Client: Which surface of the target, a DUF192 domain-containing protein from Rhodospirillales, does my 64-residue minibinder cover?

The target sequence is MALTLCPQEARAGESPRASDDAPLSGRANEIRFERSELTIATARGAHRFRVELALRPEQQRQGLQHRPFLAEDAGMLFVYDQPGPISMWMLNTLIPLDMIFIGANGRIVNIAERTRPKSLVTIPSAGPALAVLEVLGGTSARLGIRPGERVIHPLLVER

The starting binder is EYVDLENSKELIKRYGFDKEEEKKILKNKKLRKKLYEFAEKYGPAQKDNKEELKEFKEMVKKIQ

Modelled complex:
């Protein structure tokens, strides 16, 4: 089982010791992502993913940029402050992705499949969305994931 | 690759440059790189960048 590794921040919720003490510096620009698990319930069964969470603006701008690979059960979950139109692109992204747009009710709005690496063509949600799950391109077709299905994660509890 | 003409045309369309600005950007590699860096900084739709975009457009108009 992969552990969540946040070295000096292994204790959740703790303010890092003051400024993460002081990584003086060059590390101030390293972007880290907490890890979590997410399940998609489909007619073919439940599918689990190990996700990194992109919650803050700098995490969301970085996304999966520069990653040379992504495991079949790995992904990144972007969660925004309020529902609305979401636009994505493949800036600096080296591998094809499926972008699964998720509404505030936890259900999939639409899926952009097999996005083209490095393309700056805008990829919009088809309606209001609260979150986007990015997984390896082709995953949705392989697992039968479709619009309307439920995504289960603590950050997607309705409202 | 990220400064290629296809992506530059997408950004030109996205940010609403006029025909004169478009011509300048497409023929000037340095401008295309600056446009890519602008896109990289502000993302596809996350932040209000209207003032910064206006300043970028003014800079493009001044370049010959």
């Amino acid at each position: 089982m992969a552990l969540t590794l946040c070295p000096q921040e292994a204790r959740a919720g703790e303010s890092p010791r003051a400024s993460d003490d002081a990584p003086l510096s060059g590390r101030a620009n390293e972007i880290r992502f907490e890890r979590s698990e997410l399940t998609i319930a489909t007619a073919r069964g439940a599918h689990r993913f190990r996700v990194e969470l992109a919650l803050r603006p700098e995490q969301q701008r970085q996304g999966l940029q520069h990653r040379p690979f992504l495991a079949e059960d790995a992904g990144m979950l972007f969660v925004y402050d309020q529902p609305g139109p979401i636009s994505m692109w493949m800036l600096n992204t080296l591998i094809p992705l499926d972008m699964i747009f998720i509404g505030a009710n936890g259900r999939i709005v639409n899926i952009a499949e097999r996005t083209r690496p490095k393309s700056l063509v805008t990829i919009p949600s088809a309606g209001p969305a609260l979150a986007v799950l990015e997984v390896l391109g082709g995953t949705s077709a392989r697992l039968g994931i479709r619009p309307g299905e439920r995504v289960i994660h603590p950050l997607l509890v309705e409202r | 690759e990220y400064v290629d003409l296809e992506n530059s045309k997408e950004l030109i369309k996205r940010y609403g440059f006029d025909k004169e600005e478009e011509k300048k950007i497409l023929k000037n590699k340095k401008l295309r790189k600056k446009l890519y860096e602008f896109a990289e900084k502000y993302g596809p739709a996350q932040k209000d960048n209207k003032e910064e975009l206006k300043e970028f457009k003014e800079m493009v108009k001044k370049i010959q």

Consultant: It mainly covers two loop segments, Ser87 to Asn92 and Lys118 to Thr122, which offer exposed nonpolar side chains such as Trp89, Leu91 and Leu120. The binder's first helix lies along the second segment and reaches Trp89, while its third helix and the following loop cover most of the first. All structures and effects here are computed rather than measured.

Client: What do the binder mutations Gly43→Leu and Lys47→Phe do?

Consultant: They give a predicted loss, so the starting sequence remains the working design. Both sit in the loop after the third helix, where Gly43 grazes the target's Trp89 and Lys47 has no lasting partner. With two bulky nonpolar residues there, no reliable pose emerges, and their effects cannot be separated.

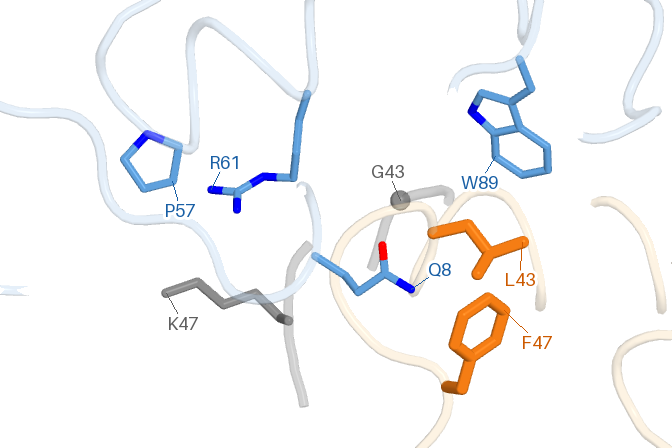
Gly43→Leu and Lys47→Phe with target Arg61 and Trp89, showing old side chains in gray, new ones in orange and target residues in blue. Only one of the repeated predictions is pictured each time, with dashes for its possible hydrogen bonds; the text goes by what most predictions agree on, which may be fewer bonds.

Client: And Pro44→Leu, in the same loop?

Consultant: That outperforms the start in silico and becomes the working design. Leucine rests against the same target residues as proline: Ser87, Met88 and Trp89. Its longer side chain may fit them better, or losing the proline ring may free the backbone.

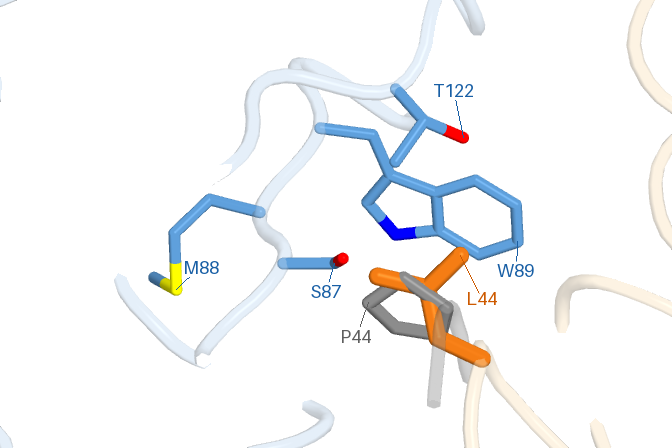
Pro44→Leu with target Ser87, Met88 and Trp89.

Client: How about Asn7→Asp with Gln46→Ser?

Consultant: The pair is predicted to be severely damaging and is dropped. Asn7, in the first helix, hydrogen bonds to the target backbone at Lys118 and Leu120, while Gln46 in the loop has no regular contact. Aspartate lacks asparagine's donor group, which could matter, but this design has no dependable pose to examine.

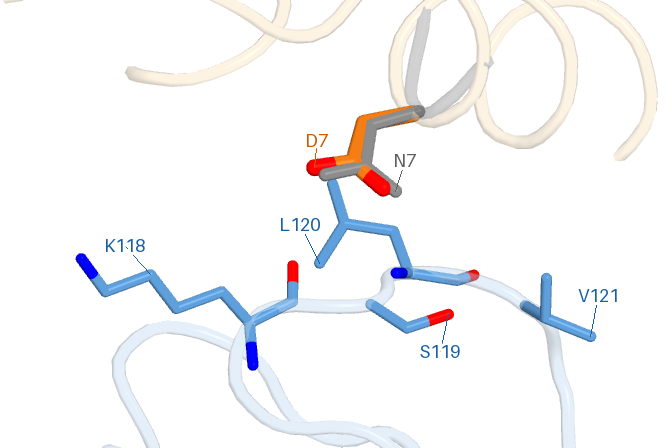
Asn7→Asp with target Lys118, Ser119 and Leu120.

Client: What about Tyr42→Thr and Gly43→Lys?

Consultant: They bring a large predicted loss, and the working design stands. Tyr42 ends the third helix and brushes the target's Arg61, while Gly43 now skims both Arg61 and Trp89. The variant cannot be placed with confidence. A positive charge near arginine or the missing aromatic ring might be responsible.

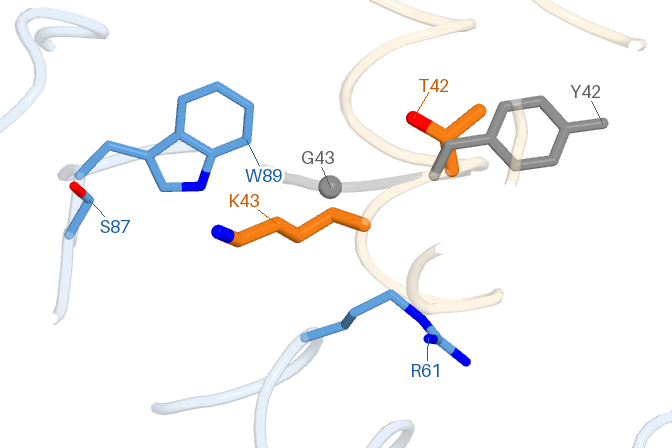
Tyr42→Thr and Gly43→Lys with target Arg61 and Trp89.

Client: What does Asn7→Asp do alone?

Consultant: It underperforms the working design in silico, though less than it does with Ser46, and is not kept. The pose shifts, and aspartate still leans on the target's Leu120 but loses the Ser119 contact and both backbone hydrogen bonds. Those bonds plausibly help this version of the binder.

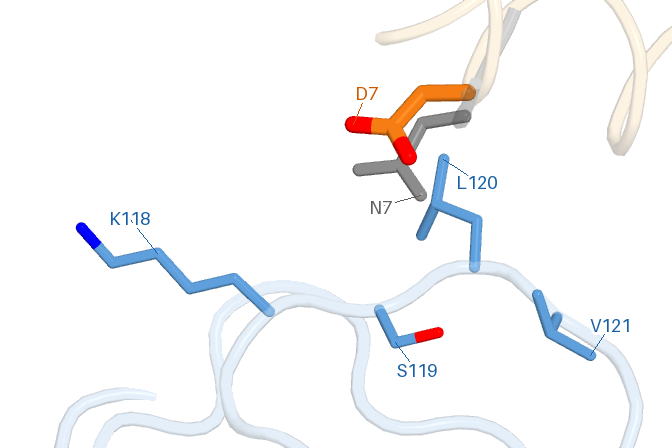
Asn7→Asp with target Lys118, Ser119, Leu120 and Val121.

Client: Suppose we combine Gly43→Phe and Leu44→Ile?

Consultant: That is computed to be strongly unfavorable, so Gly43 and Leu44 stay. No credible pose remains. Phenylalanine adds a ring where glycine lies close to the target's Arg61 and Trp89, and isoleucine branches nearer the backbone than the leucine covering Ser87 to Trp89. Either could crowd the loop.

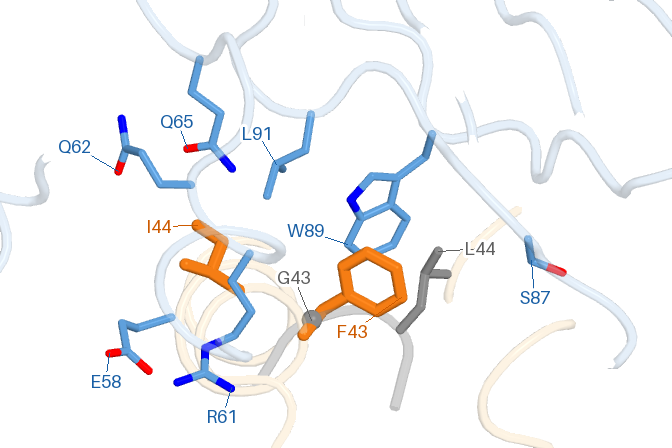
Gly43→Phe and Leu44→Ile with target Arg61, Ser87 and Trp89.

Client: And Glu21→Asp with Tyr36→Lys?

Consultant: The predicted loss is large, and neither is retained. Glu21, in the second helix, makes no consistent target contact. Tyr36, in the third, bridges the target's Leu91 and Leu120 and hydrogen bonds to Asn92. Trading that ring for a flexible, charged chain is the likelier cause, though it is not isolated and the new pose is uncertain.

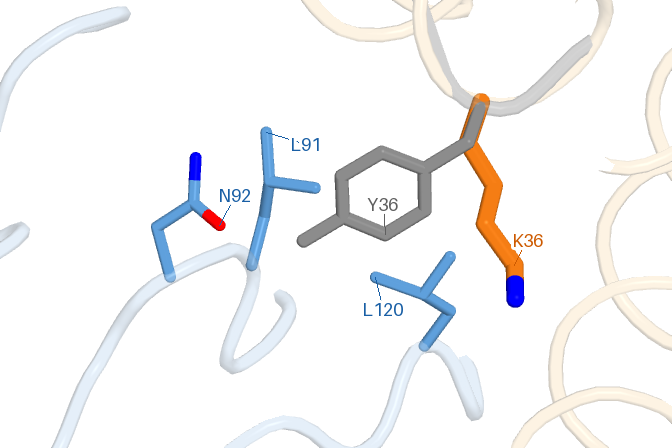
Tyr36→Lys with target Leu91, Asn92 and Leu120.

Client: How does Leu44→Lys fare?

Consultant: It is predicted to be tolerated, with no real change, so leucine stays. Lysine gives up the packing against target Ser87 to Trp89 and instead hydrogen bonds to the Ser87 backbone, while the binder's Ala39 loses contact with Trp89. The new bond may offset the lost packing, so this position need not be strictly nonpolar.

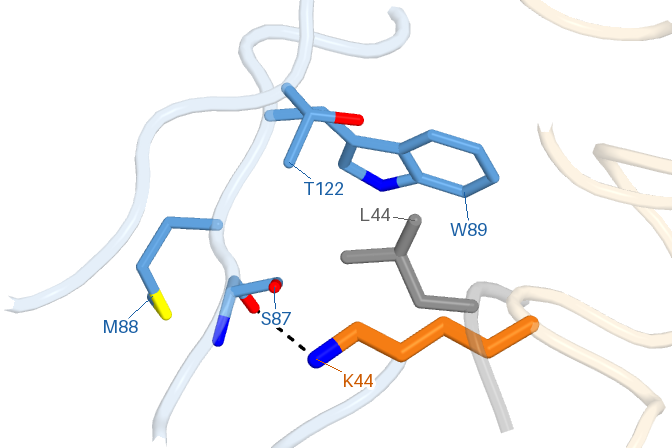
Leu44→Lys with target Ser87, Met88 and Trp89.

Client: What happens with Glu10→Arg and Gly43→Thr?

Consultant: This design underperforms badly in silico and is set aside. Glu10, in the first helix, lies against the target's Leu120 and Val121. Arginine reverses its charge and adds length, while threonine restricts the loop at position 43. Without a trustworthy pose, the blame cannot be divided.

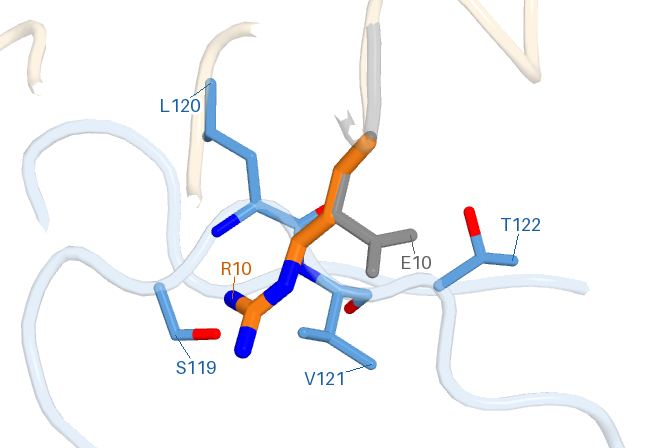
Glu10→Arg with target Leu120 and Val121.

Client: What about Asn7→Asp with Arg14→Thr?

Consultant: Together they give a large predicted gain and become the working design. Arg14, in the first helix, touches the target's Trp89 and Thr122 in the starting complex but has no stable contact once Leu44 is present. In a shifted pose, Thr14 nestles against Thr122, Asp7 keeps only the Leu120 contact, and the binder's Lys41 backbone gains a hydrogen bond to target Arg61. Since Asp7 alone is unfavorable, the gain appears to need Thr14, whose compact side chain may let the helix settle. Whether Asp7 helps alongside it is unknown.

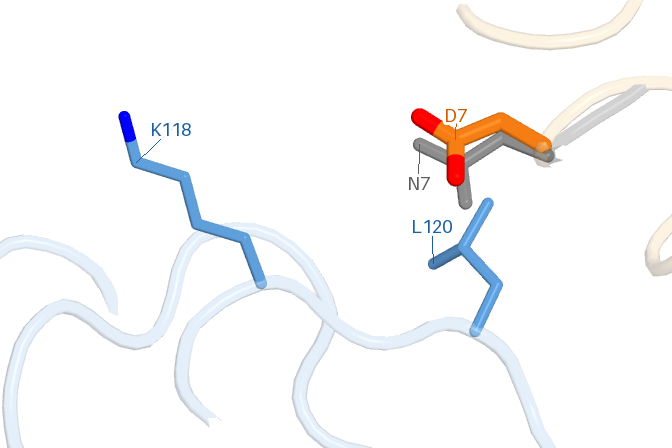
Asn7→Asp with target Lys118 and Leu120.

Client: And Leu11→Phe with Lys47→Arg?

Consultant: They are computed to be unfavorable and are not adopted. Phe11, in the first helix, meets the target's Trp89 and Leu120 as leucine does. Position 47 leaves target Glu9 to lie against Tyr80 and hydrogen bond to the Gln82 backbone. However, the pose moves and the binder's Tyr36 loses Leu120, which may outweigh the added contacts.

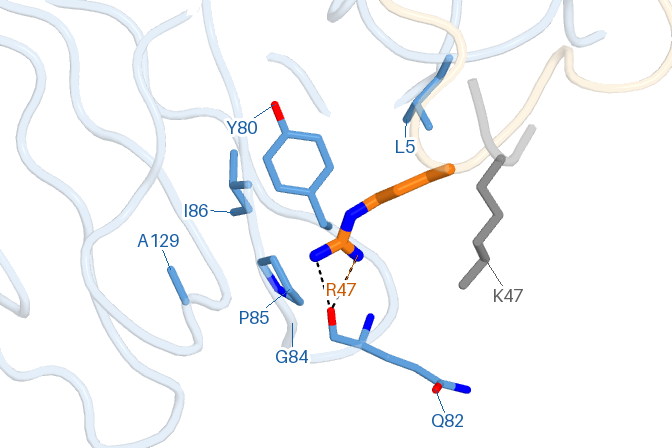
Lys47→Arg with target Tyr80 and Gln82.

Client: What does Gln46→Ser do by itself?

Consultant: It is computed to be neutral, and Gln46 stays. The pose shifts, but neither side chain engages the target consistently. Its earlier pairing with Asp7, in a binder still carrying Arg14, is therefore hard to explain through contacts at position 46.

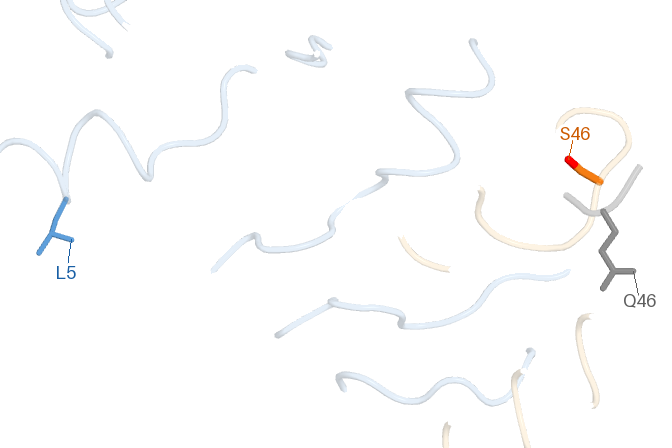
Gln46→Ser with target Leu5.

Client: How about Tyr15→Arg and Glu40→Tyr?

Consultant: They are predicted to be highly damaging, leaving the working design unchanged. Tyr15, in the first helix, only grazes the target's Trp89. Glu40, in the third, lies against Leu91 and hydrogen bonds to Asn92. A rigid ring may not reproduce that arrangement, but the variant has no convincing pose, and Arg15 could contribute.

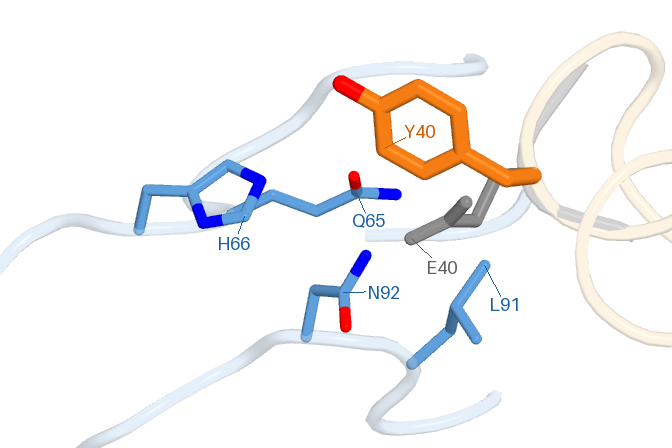
Glu40→Tyr with target Leu91 and Asn92.

Client: And two prolines, Lys29→Pro and Ala45→Pro?

Consultant: The pair is predicted to be advantageous and joins the working design. Position 29, in the third helix, has no persistent target contact before or after, and position 45, in the loop, loses a faint touch on target Arg11. Contacts do not explain the gain. Either proline might steady the binder's backbone.

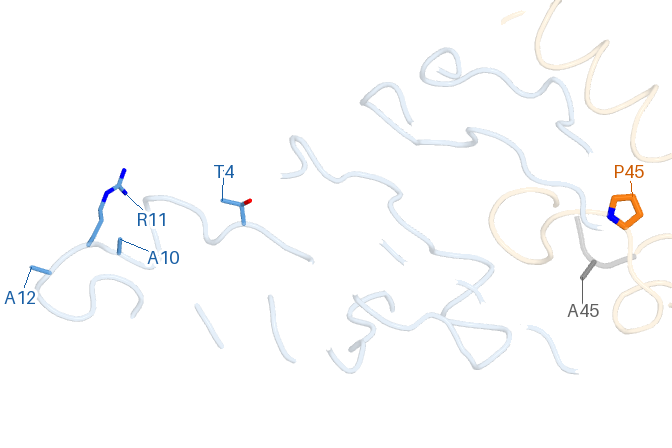
Ala45→Pro with target Ala10, Arg11 and Ala12.

Client: What about Thr14→Ile with Tyr42→Phe?

Consultant: That gives a predicted loss, so both are left out. Ile14 keeps the target's Thr122 and also reaches Trp89, while Phe42 brushes Arg61 just as tyrosine does. Each mutation removes a hydroxyl group, but the contacts reveal no clear cause. Extra nonpolar contact does not guarantee a gain.

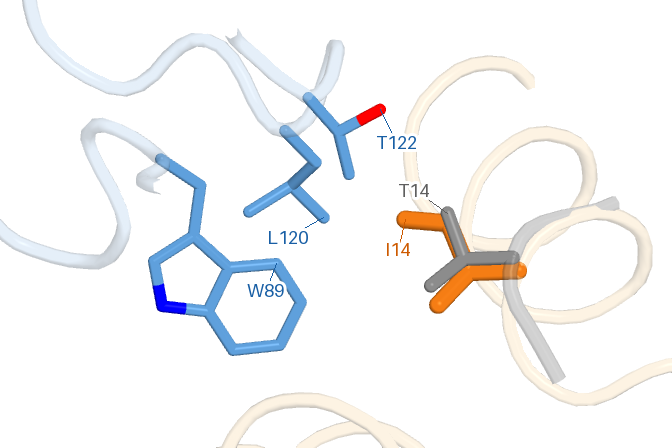
Thr14→Ile with target Trp89 and Thr122.

Client: How do Ala39→Gln and Glu40→Ile fare?

Consultant: They underperform by a wide margin in silico and are discarded. Ala39, in the third helix, sits against the target's Trp89, where glutamine may lack room. Isoleucine's side chain cannot make Glu40's hydrogen bond to Asn92. Both explanations are tentative, since the pose is unresolved.

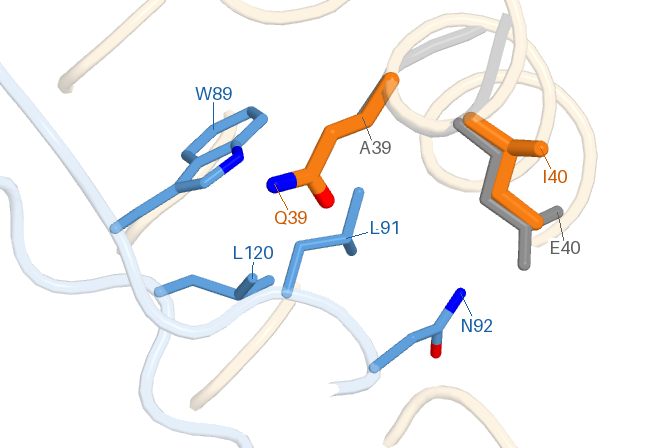
Ala39→Gln and Glu40→Ile with target Trp89, Leu91 and Asn92.

Client: And Glu10→Asp?

Consultant: It is predicted to be tolerated without a gain, so Glu10 remains. Aspartate keeps the charge and still touches the target's Leu120 and Val121, suggesting that glutamate's extra length is dispensable.

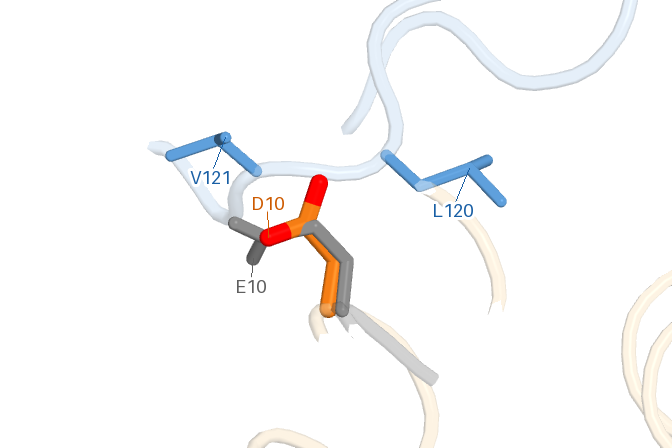
Glu10→Asp with target Leu120 and Val121.

Client: What about Leu11→Tyr with Gly43→Pro?

Consultant: They are computed to be very unfavorable and are not carried forward. No well-defined pose is found. Tyrosine puts a larger, partly polar group where leucine meets the target's Trp89 and Leu120, and proline constrains a loop that glycine leaves flexible. Either could disturb the fit.

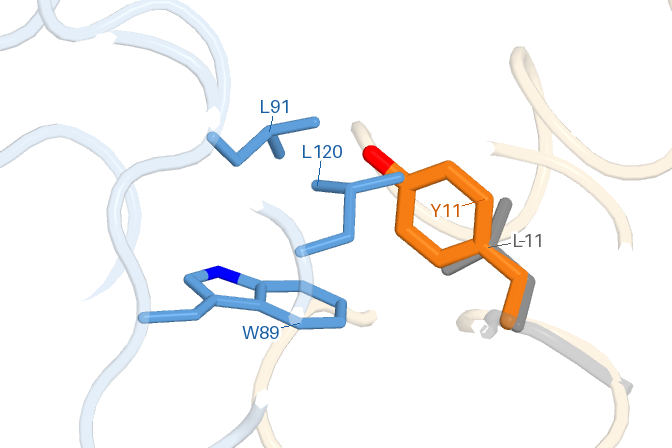
Leu11→Tyr with target Trp89 and Leu120.

Client: Which design is best overall?

Consultant: The one carrying Asn7→Asp, Arg14→Thr, Lys29→Pro, Pro44→Leu and Ala45→Pro. It far outperforms the start in silico and has a confidently predicted interface.

Its sequence is EYVDLEDSKELIKTYGFDKEEEKKILKNPKLRKKLYEFAEKYGLPQKDNKEELKEFKEMVKKIQ

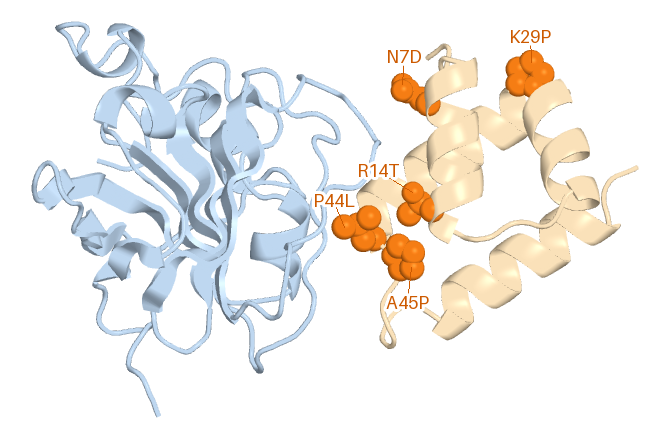
The final complex, with the target in pale blue, the binder in pale orange and side chains that differ from the start as orange spheres.

Client: So what does this target want from a binder?

Consultant: The predictions favor close-fitting cover for the target's Trp89, Leu91 and Leu120. On the binder's first helix, that means an aliphatic Leu11 against Trp89 and Leu120, glutamate or aspartate at 10 beside Val121, and a compact Thr14 against Thr122, paired with Asp7 on Leu120. On the third helix, they favor a small Ala39 against Trp89, with aromatic Tyr36 and polar Glu40 each covering Leu91 and hydrogen bonding to Asn92. In the loop, leucine or lysine suits position 44, and Pro45 is favored together with the third helix's Pro29.

They argue against Asp7 while Arg14 remains, aromatic rings at 11, positive charge at 10 or 36, bulk at 39, and replacing Glu40 or Gly43. Apart from Asp7, those warnings come from paired mutations and are less certain individually, although every design that replaces Gly43 gives a predicted loss.